# Side-chain requirements of a nanobody directed at a polyhydroxyalkanoic acid system protein

The starting design is a 119-residue nanobody (VHH) whose complementarity-determining regions (CDRs) rest on a largely hydrophobic surface of the target, a polyhydroxyalkanoic acid system protein from Myxococcota. Nothing here comes from measurement: structures and effects on binding are all predicted.

Target sequence: MKTHKIPHDLDLDLAKLAARKAAEAYGERFAEYNYKANWVRDDRVELSFEVMGKRLDGAMTVKPRQLDLELDVPFMFRPFQSKAISLIEREALSWIEKARKGELS

Starting nanobody sequence: EVQLVESGGGLVQPGRSLTLSCAASGFTVSTNLMGWYRQAPGKQRELVAAILIGLATYADSVKGRFTISRDNAKNSIYLQMNSLRPEDTALYYCARIVYEDEDSPYPYWGQGTQVTVSS

Residues are numbered sequentially along each chain, without an antibody numbering scheme. In CDR1, Ser30 hydrogen-bonds to target Glu32 and makes a backbone hydrogen bond with target Tyr33, while Thr31 lies against the same loop residues and Leu33 meets target Met52 and Phe80.

In CDR2, Leu52 sits against target Val51, Phe77 and Phe80, and Ile53 against target Tyr33. Leu55 covers the target's helical residues Phe80, Lys83, Ala84 and Leu87, and Thr57 touches target Pro79 and Phe80. From CDR3, Tyr99 reaches target Met76 and Glu102 reaches target Phe75.

Each design below carries one mutation in the nanobody and is compared with the parent sequence, meaning the best design up to that point.

## 1. Tyr99Trp

Replacing Tyr99 in CDR3 with tryptophan leaves predicted binding about the same. The indole rests on target Met76 as the phenol does, so the larger ring finds no additional partner. The parent sequence keeps tyrosine.

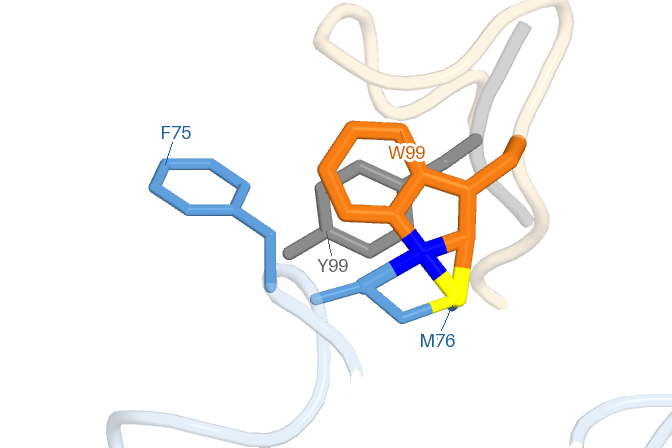
Tyr99Trp beside target Phe75 and Met76, with the old side chain in gray, the new one in orange and target residues in blue. These views use one predicted model apiece and draw its polar contacts as dashes; the text counts only contacts that most of the models share.

## 2. Ala50Leu

The CDR2 mutation Ala50Leu has an essentially neutral predicted effect. Alanine only grazes target Phe80, whereas leucine is long enough to lie against the ring. This added hydrophobic contact brings no evident benefit, and Ala50 stays.

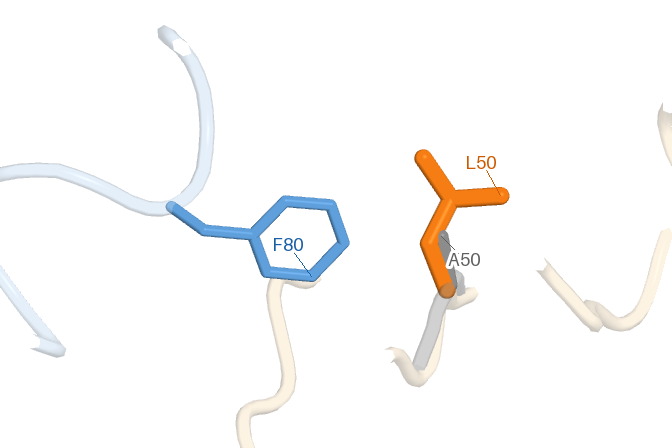
Ala50Leu shown with target Phe80.

## 3. Leu33Tyr

With Leu33Tyr in CDR1, the modelled interaction gets weaker. Leucine fits against target Met52 and Phe80, but the tyrosine design cannot be placed reliably on the target. A long, rigid ring ending in a hydroxyl may be a poor match for this nonpolar site. Leucine is retained.

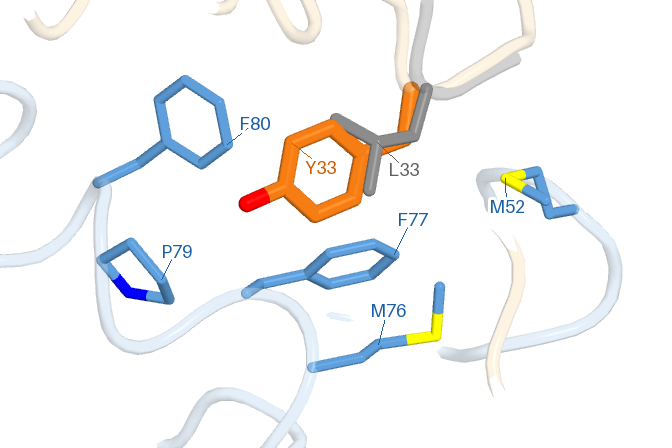
Leu33Tyr among target Met52, Met76, Phe77, Pro79 and Phe80.

## 4. Leu55Trp

Leu55Trp, in CDR2, is predicted to diminish binding greatly. The parent leucine lies along target Phe80, Lys83, Ala84 and Leu87, and with tryptophan no dependable arrangement of the complex emerges. The indole is plausibly too bulky to let the loop sit close to the helix, and the mutation is dropped.

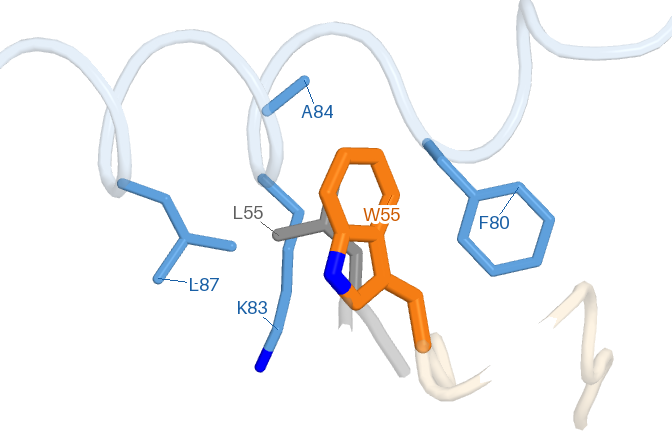
Leu55Trp with target Phe80, Lys83, Ala84 and Leu87.

## 5. Leu33Ile

Computed binding hardly moves when Leu33 in CDR1 becomes isoleucine. The isomer keeps target Met52 and Phe80 and also reaches Phe77, while nanobody Ala50 settles against target Phe80. As with Ala50Leu, extra contact does not amount to an advantage, so the parent sequence is unchanged.

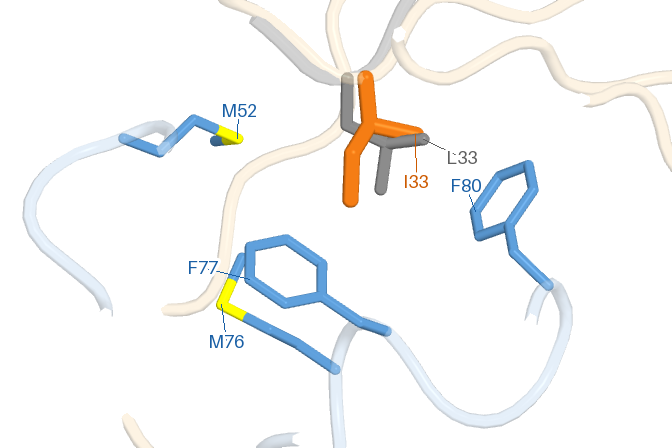
Leu33Ile near target Met52, Met76, Phe77 and Phe80.

## 6. Thr31Phe

The predicted effect of Thr31Phe in CDR1 is strongly negative. Threonine sits against Glu32 and Tyr33 of the target loop, whereas the position of the mutant on the target is uncertain. This partly polar spot probably suits a small side chain better than a large hydrophobic ring. Thr31 remains.

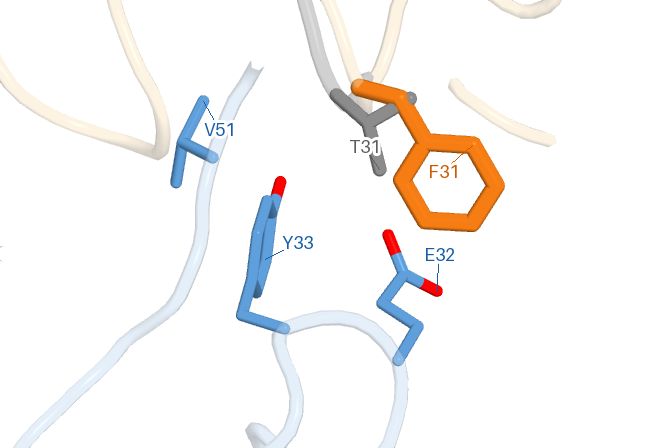
Thr31Phe alongside target Glu32, Tyr33 and Val51.

## 7. Ala56Tyr

Introducing Ala56Tyr into CDR2 makes predicted binding much weaker. Alanine makes only glancing contact with target Phe80 and Lys83, and the tyrosine design has no well-defined placement. Light contact evidently need not mean spare room: the ring may crowd the helix or distort its own loop. The mutation is not kept.

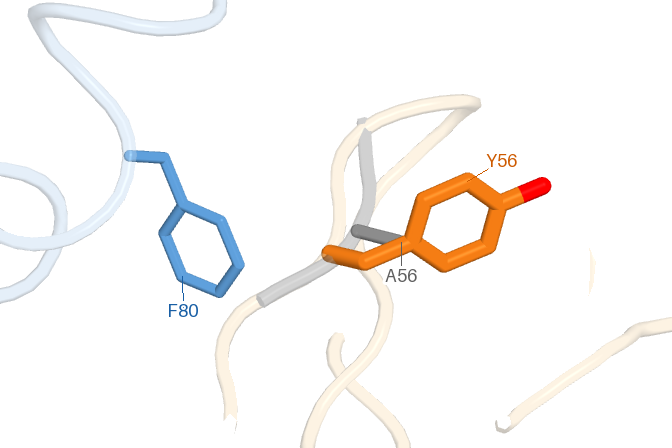
Ala56Tyr next to target Phe80.

## 8. Ala56Gly

Introducing Ala56Gly at the same position makes predicted binding stronger. Glycine skims target Phe80 and Lys83 much as alanine does, and the neighbouring nanobody Leu55 loses its contact with Phe80, so the contacts do not explain the gain. One possibility, consistent with the tyrosine result, is that the loop benefits from minimal bulk and greater backbone freedom here. Gly56 enters the parent sequence.

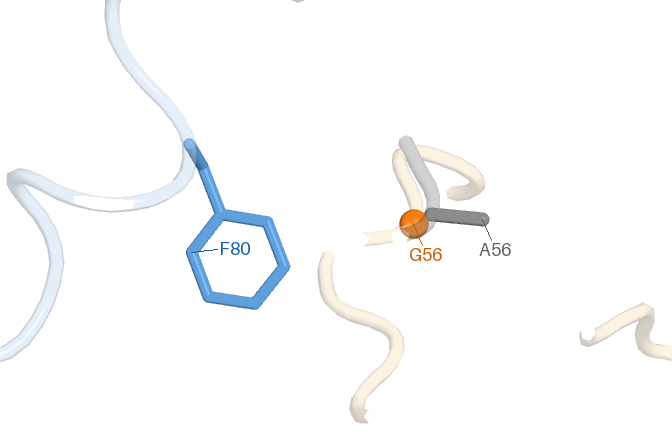
Ala56Gly next to target Phe80.

## 9. Tyr99Phe

Computed binding goes up with Tyr99Phe in CDR3. Both rings lie on target Met76, and they differ only by the hydroxyl. Since tryptophan, which also carries a polar group, does no better than tyrosine, the site seems to prefer a compact, wholly nonpolar ring beside the methionine. Phe99 is carried forward.

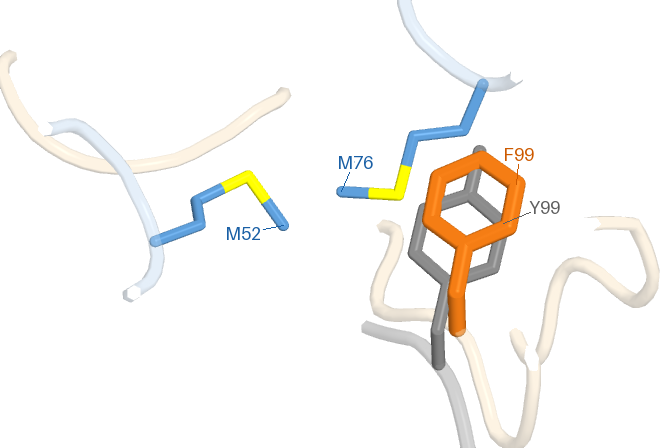
Tyr99Phe with target Met52 and Met76.

## 10. Thr57Ile

Thr57Ile, in CDR2, is predicted to boost binding. The partners are target Pro79 and Phe80 both before and after. Isoleucine preserves the β-branching of threonine but replaces its hydroxyl with an ethyl group, which probably complements these nonpolar rings better. The parent sequence now contains Gly56, Ile57 and Phe99.

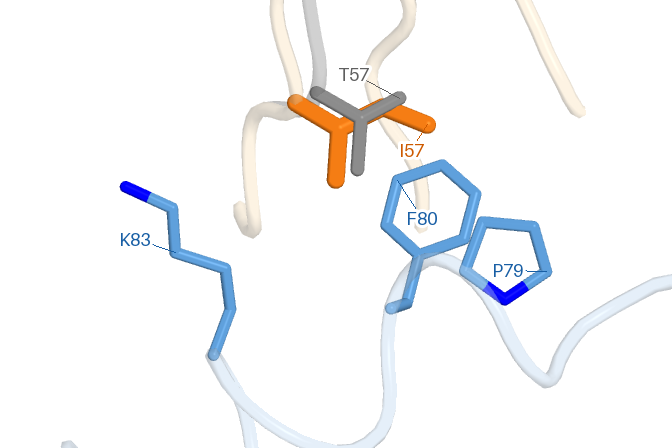
Thr57Ile beside target Pro79, Phe80 and Lys83.

## 11. Leu33Ile

When Leu33Ile is made in this updated parent sequence, computed binding goes down. Isoleucine again adds target Phe77 to Met52 and Phe80, and nanobody Leu55 regains target Phe80, none of which accounts for a loss. The same mutation is neutral in the starting design, so its effect appears to depend on the surrounding sequence. Leu33 is kept.

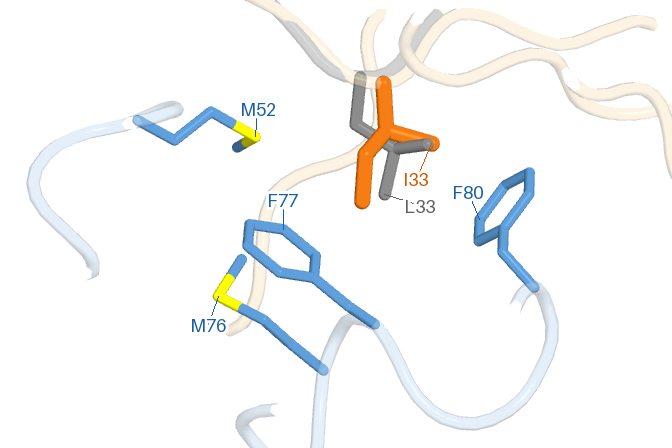
Leu33Ile with target Met52, Met76, Phe77 and Phe80.

## 12. Leu55Gln

The modelled interaction gets far weaker with Leu55Gln in CDR2. Leucine here contacts target Lys83, Ala84 and Leu87, while the glutamine design yields no trustworthy binding geometry. The two side chains are similar in size, which points to polarity as the likely problem: an amide is costly to strip of water and gains little from a hydrocarbon surface. Leucine stays.

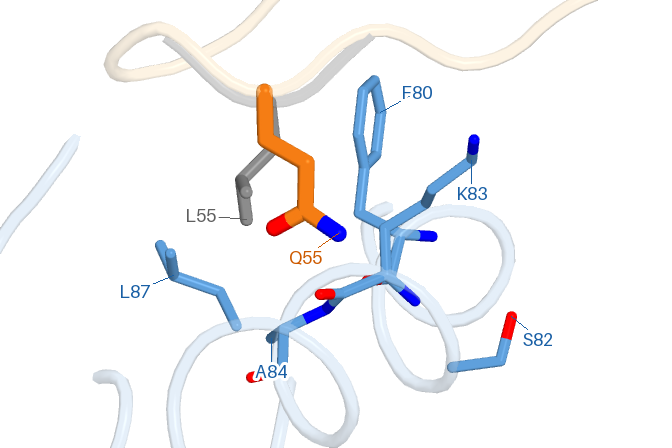
Leu55Gln, with the variant laid onto the earlier design's pose, near target Phe80, Ser82, Lys83, Ala84 and Leu87.

## 13. Asp103Thr

Asp103Thr in CDR3 makes no appreciable difference to predicted binding. In the current parent sequence Asp103 leans on target Phe75, and threonine does likewise. That contact does not seem to depend on the negative charge, and aspartate is left in place.

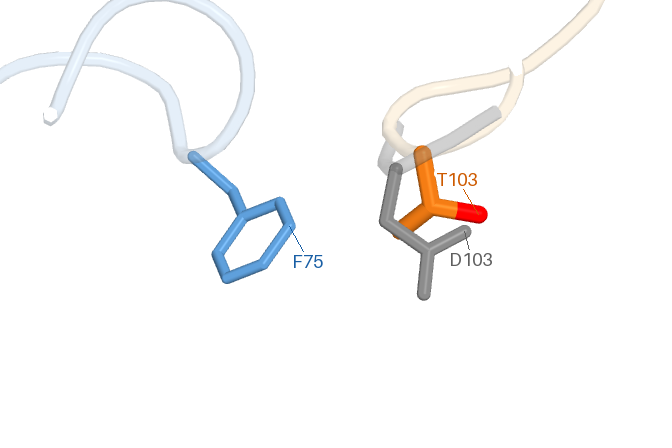
Asp103Thr beside target Phe75.

## 14. Glu102Asp

For Glu102Asp in CDR3, the predicted effect is positive. Glutamate at this stage forms a salt bridge with target Lys54, whereas the shorter aspartate has no persistent partner on the target. Elsewhere in the loop, Phe99 gains target Met52 and Phe77, and Asp103 moves from target Phe75 to Met76.

The benefit is therefore probably indirect. Releasing the salt bridge may let CDR3 seat its phenylalanine more fully in the hydrophobic patch, and such burial can be worth more than an ion pair competing with water. Asp102 joins the parent sequence.

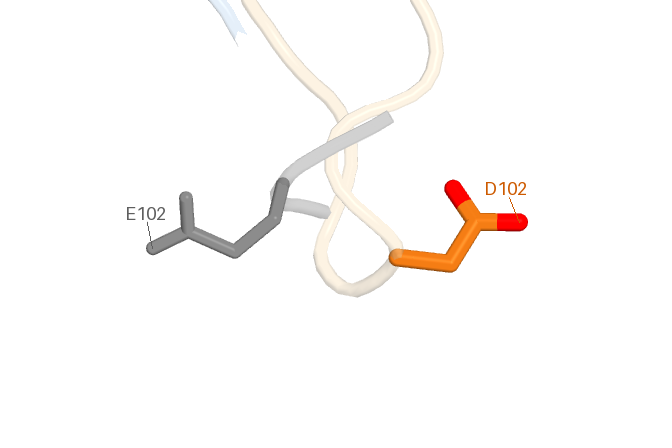
Glu102Asp, with the old binder laid onto the new pose and no target residue close enough to be drawn.

## 15. Ile53Leu

Predicted binding is weaker after the CDR2 mutation Ile53Leu. Leucine keeps target Tyr33 and adds Val51, and nanobody Thr31 picks up target Tyr33, but nanobody Leu52 loses target Val51. Moving the side-chain branch may thus displace a neighbour from a contact that it makes better. Ile53 is retained.

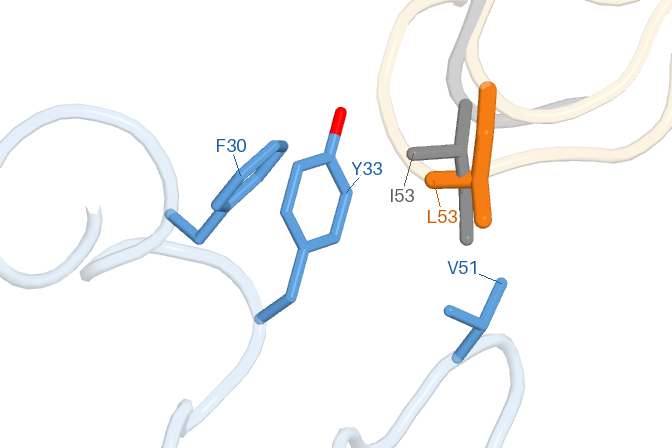
Ile53Leu among target Phe30, Tyr33 and Val51.

## 16. Leu55Gly

With Leu55Gly in CDR2, computed binding goes down sharply. Leucine's packing against target Lys83, Ala84 and Leu87 disappears, leaving only faint contact with Phe80 and Lys83. Together with the tryptophan and glutamine designs, this suggests that the helix calls for a side chain both hydrophobic and moderate in size. The parent sequence keeps Leu55.

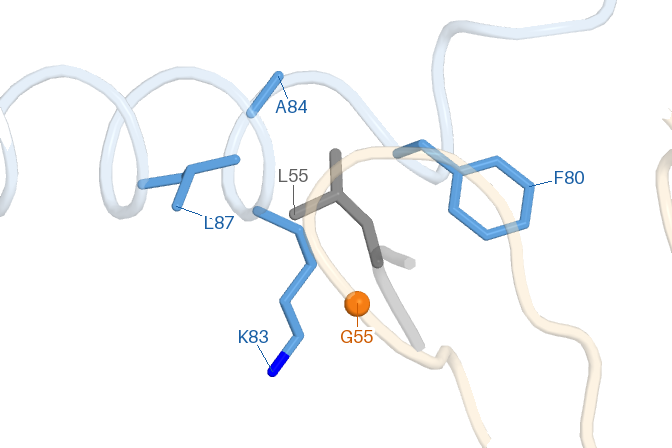
Leu55Gly facing target Phe80, Lys83, Ala84 and Leu87.

## 17. Phe99Tyr

The CDR3 reversion Phe99Tyr has a large negative predicted effect. Phenylalanine engages target Met52, Met76 and Phe77, but tyrosine holds only Met76. In addition, nanobody Asp103 leaves target Met76 and Asp102 forms a salt bridge with target Lys54. The hydroxyl probably keeps the ring out of its hydrophobic seat, and the ion pair does not compensate. Phe99 stays.

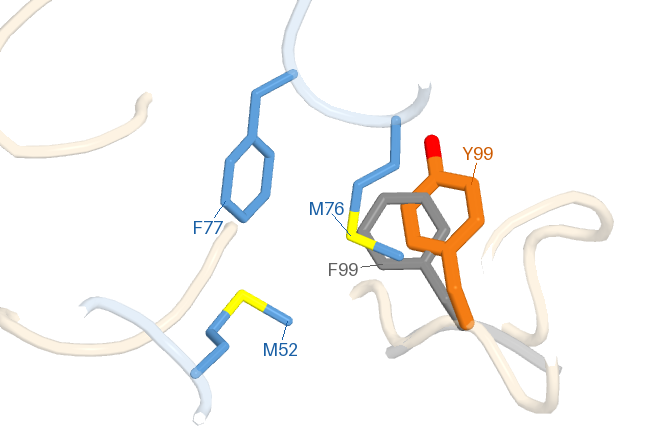
Phe99Tyr with target Met52, Met76 and Phe77.

## 18. Ile57Arg

Ile57Arg in CDR2 is predicted to diminish binding markedly. Arginine maintains contact with target Pro79 and Phe80, reaches Lys83 and hydrogen-bonds to the Pro79 backbone, so lost contacts are not the explanation. More likely, placing a positive charge on nonpolar rings and near a lysine costs more than the hydrogen bond returns. Isoleucine is kept.

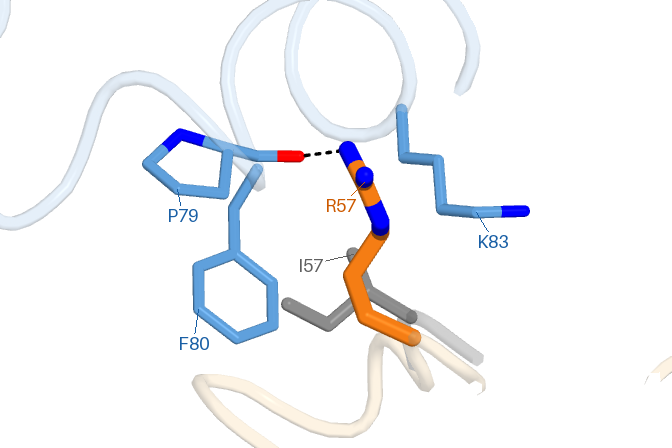
Ile57Arg beside target Pro79, Phe80 and Lys83.

## The resulting design

The best design overall is design 14, which combines Ala56Gly, Thr57Ile, Tyr99Phe and Glu102Asp. Its predicted binding is much stronger than that of the starting nanobody, and its interface is modelled with confidence.

Final nanobody sequence: EVQLVESGGGLVQPGRSLTLSCAASGFTVSTNLMGWYRQAPGKQRELVAAILIGLGIYADSVKGRFTISRDNAKNSIYLQMNSLRPEDTALYYCARIVFEDDDSPYPYWGQGTQVTVSS

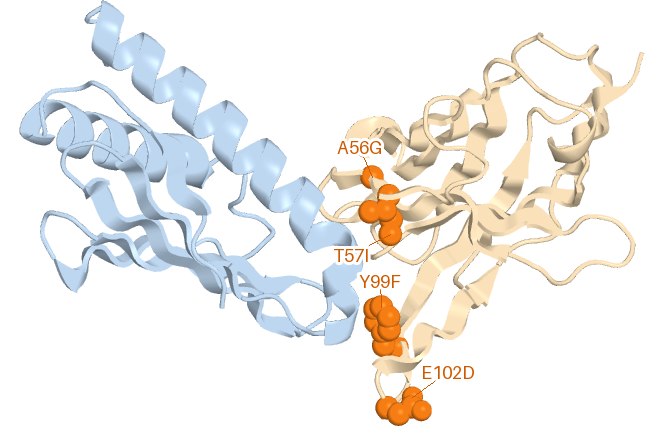
The whole final complex, with the target in pale blue, the binder in pale orange and the side chains that differ from the start as orange spheres.

## What the target asks of a binder

The predictions favor closely fitted nonpolar side chains over the surface formed by target Val51, Met52 and the helical residues from Met76 to Leu87. On the nanobody, this means leucine at 55 against target Lys83, Ala84 and Leu87, isoleucine at 57 on target Pro79 and Phe80, and phenylalanine at 99 among target Met52, Met76 and Phe77. Nanobody Leu33 and Ile53 extend this packing, and even their isomers can weaken predicted binding. Nanobody Leu52 and the hydrogen-bonding Ser30 also contact the target in the final model, although no mutation tests them.

Around this core, the predictions favor small nanobody residues: threonine at 31, glycine at 56 and aspartate at 102, the last apparently because it lets Phe99 settle. Positions 50 and 103 tolerate leucine and threonine, respectively, without gain.

The models disfavor large aromatic rings at nanobody positions 31, 33, 55 and 56, a polar or absent side chain at 55, arginine at 57 and a ring hydroxyl at 99. An added contact, hydrogen bond or salt bridge is by itself a poor guide to predicted binding on this surface, where the size, shape and polarity of each side chain appear to matter more.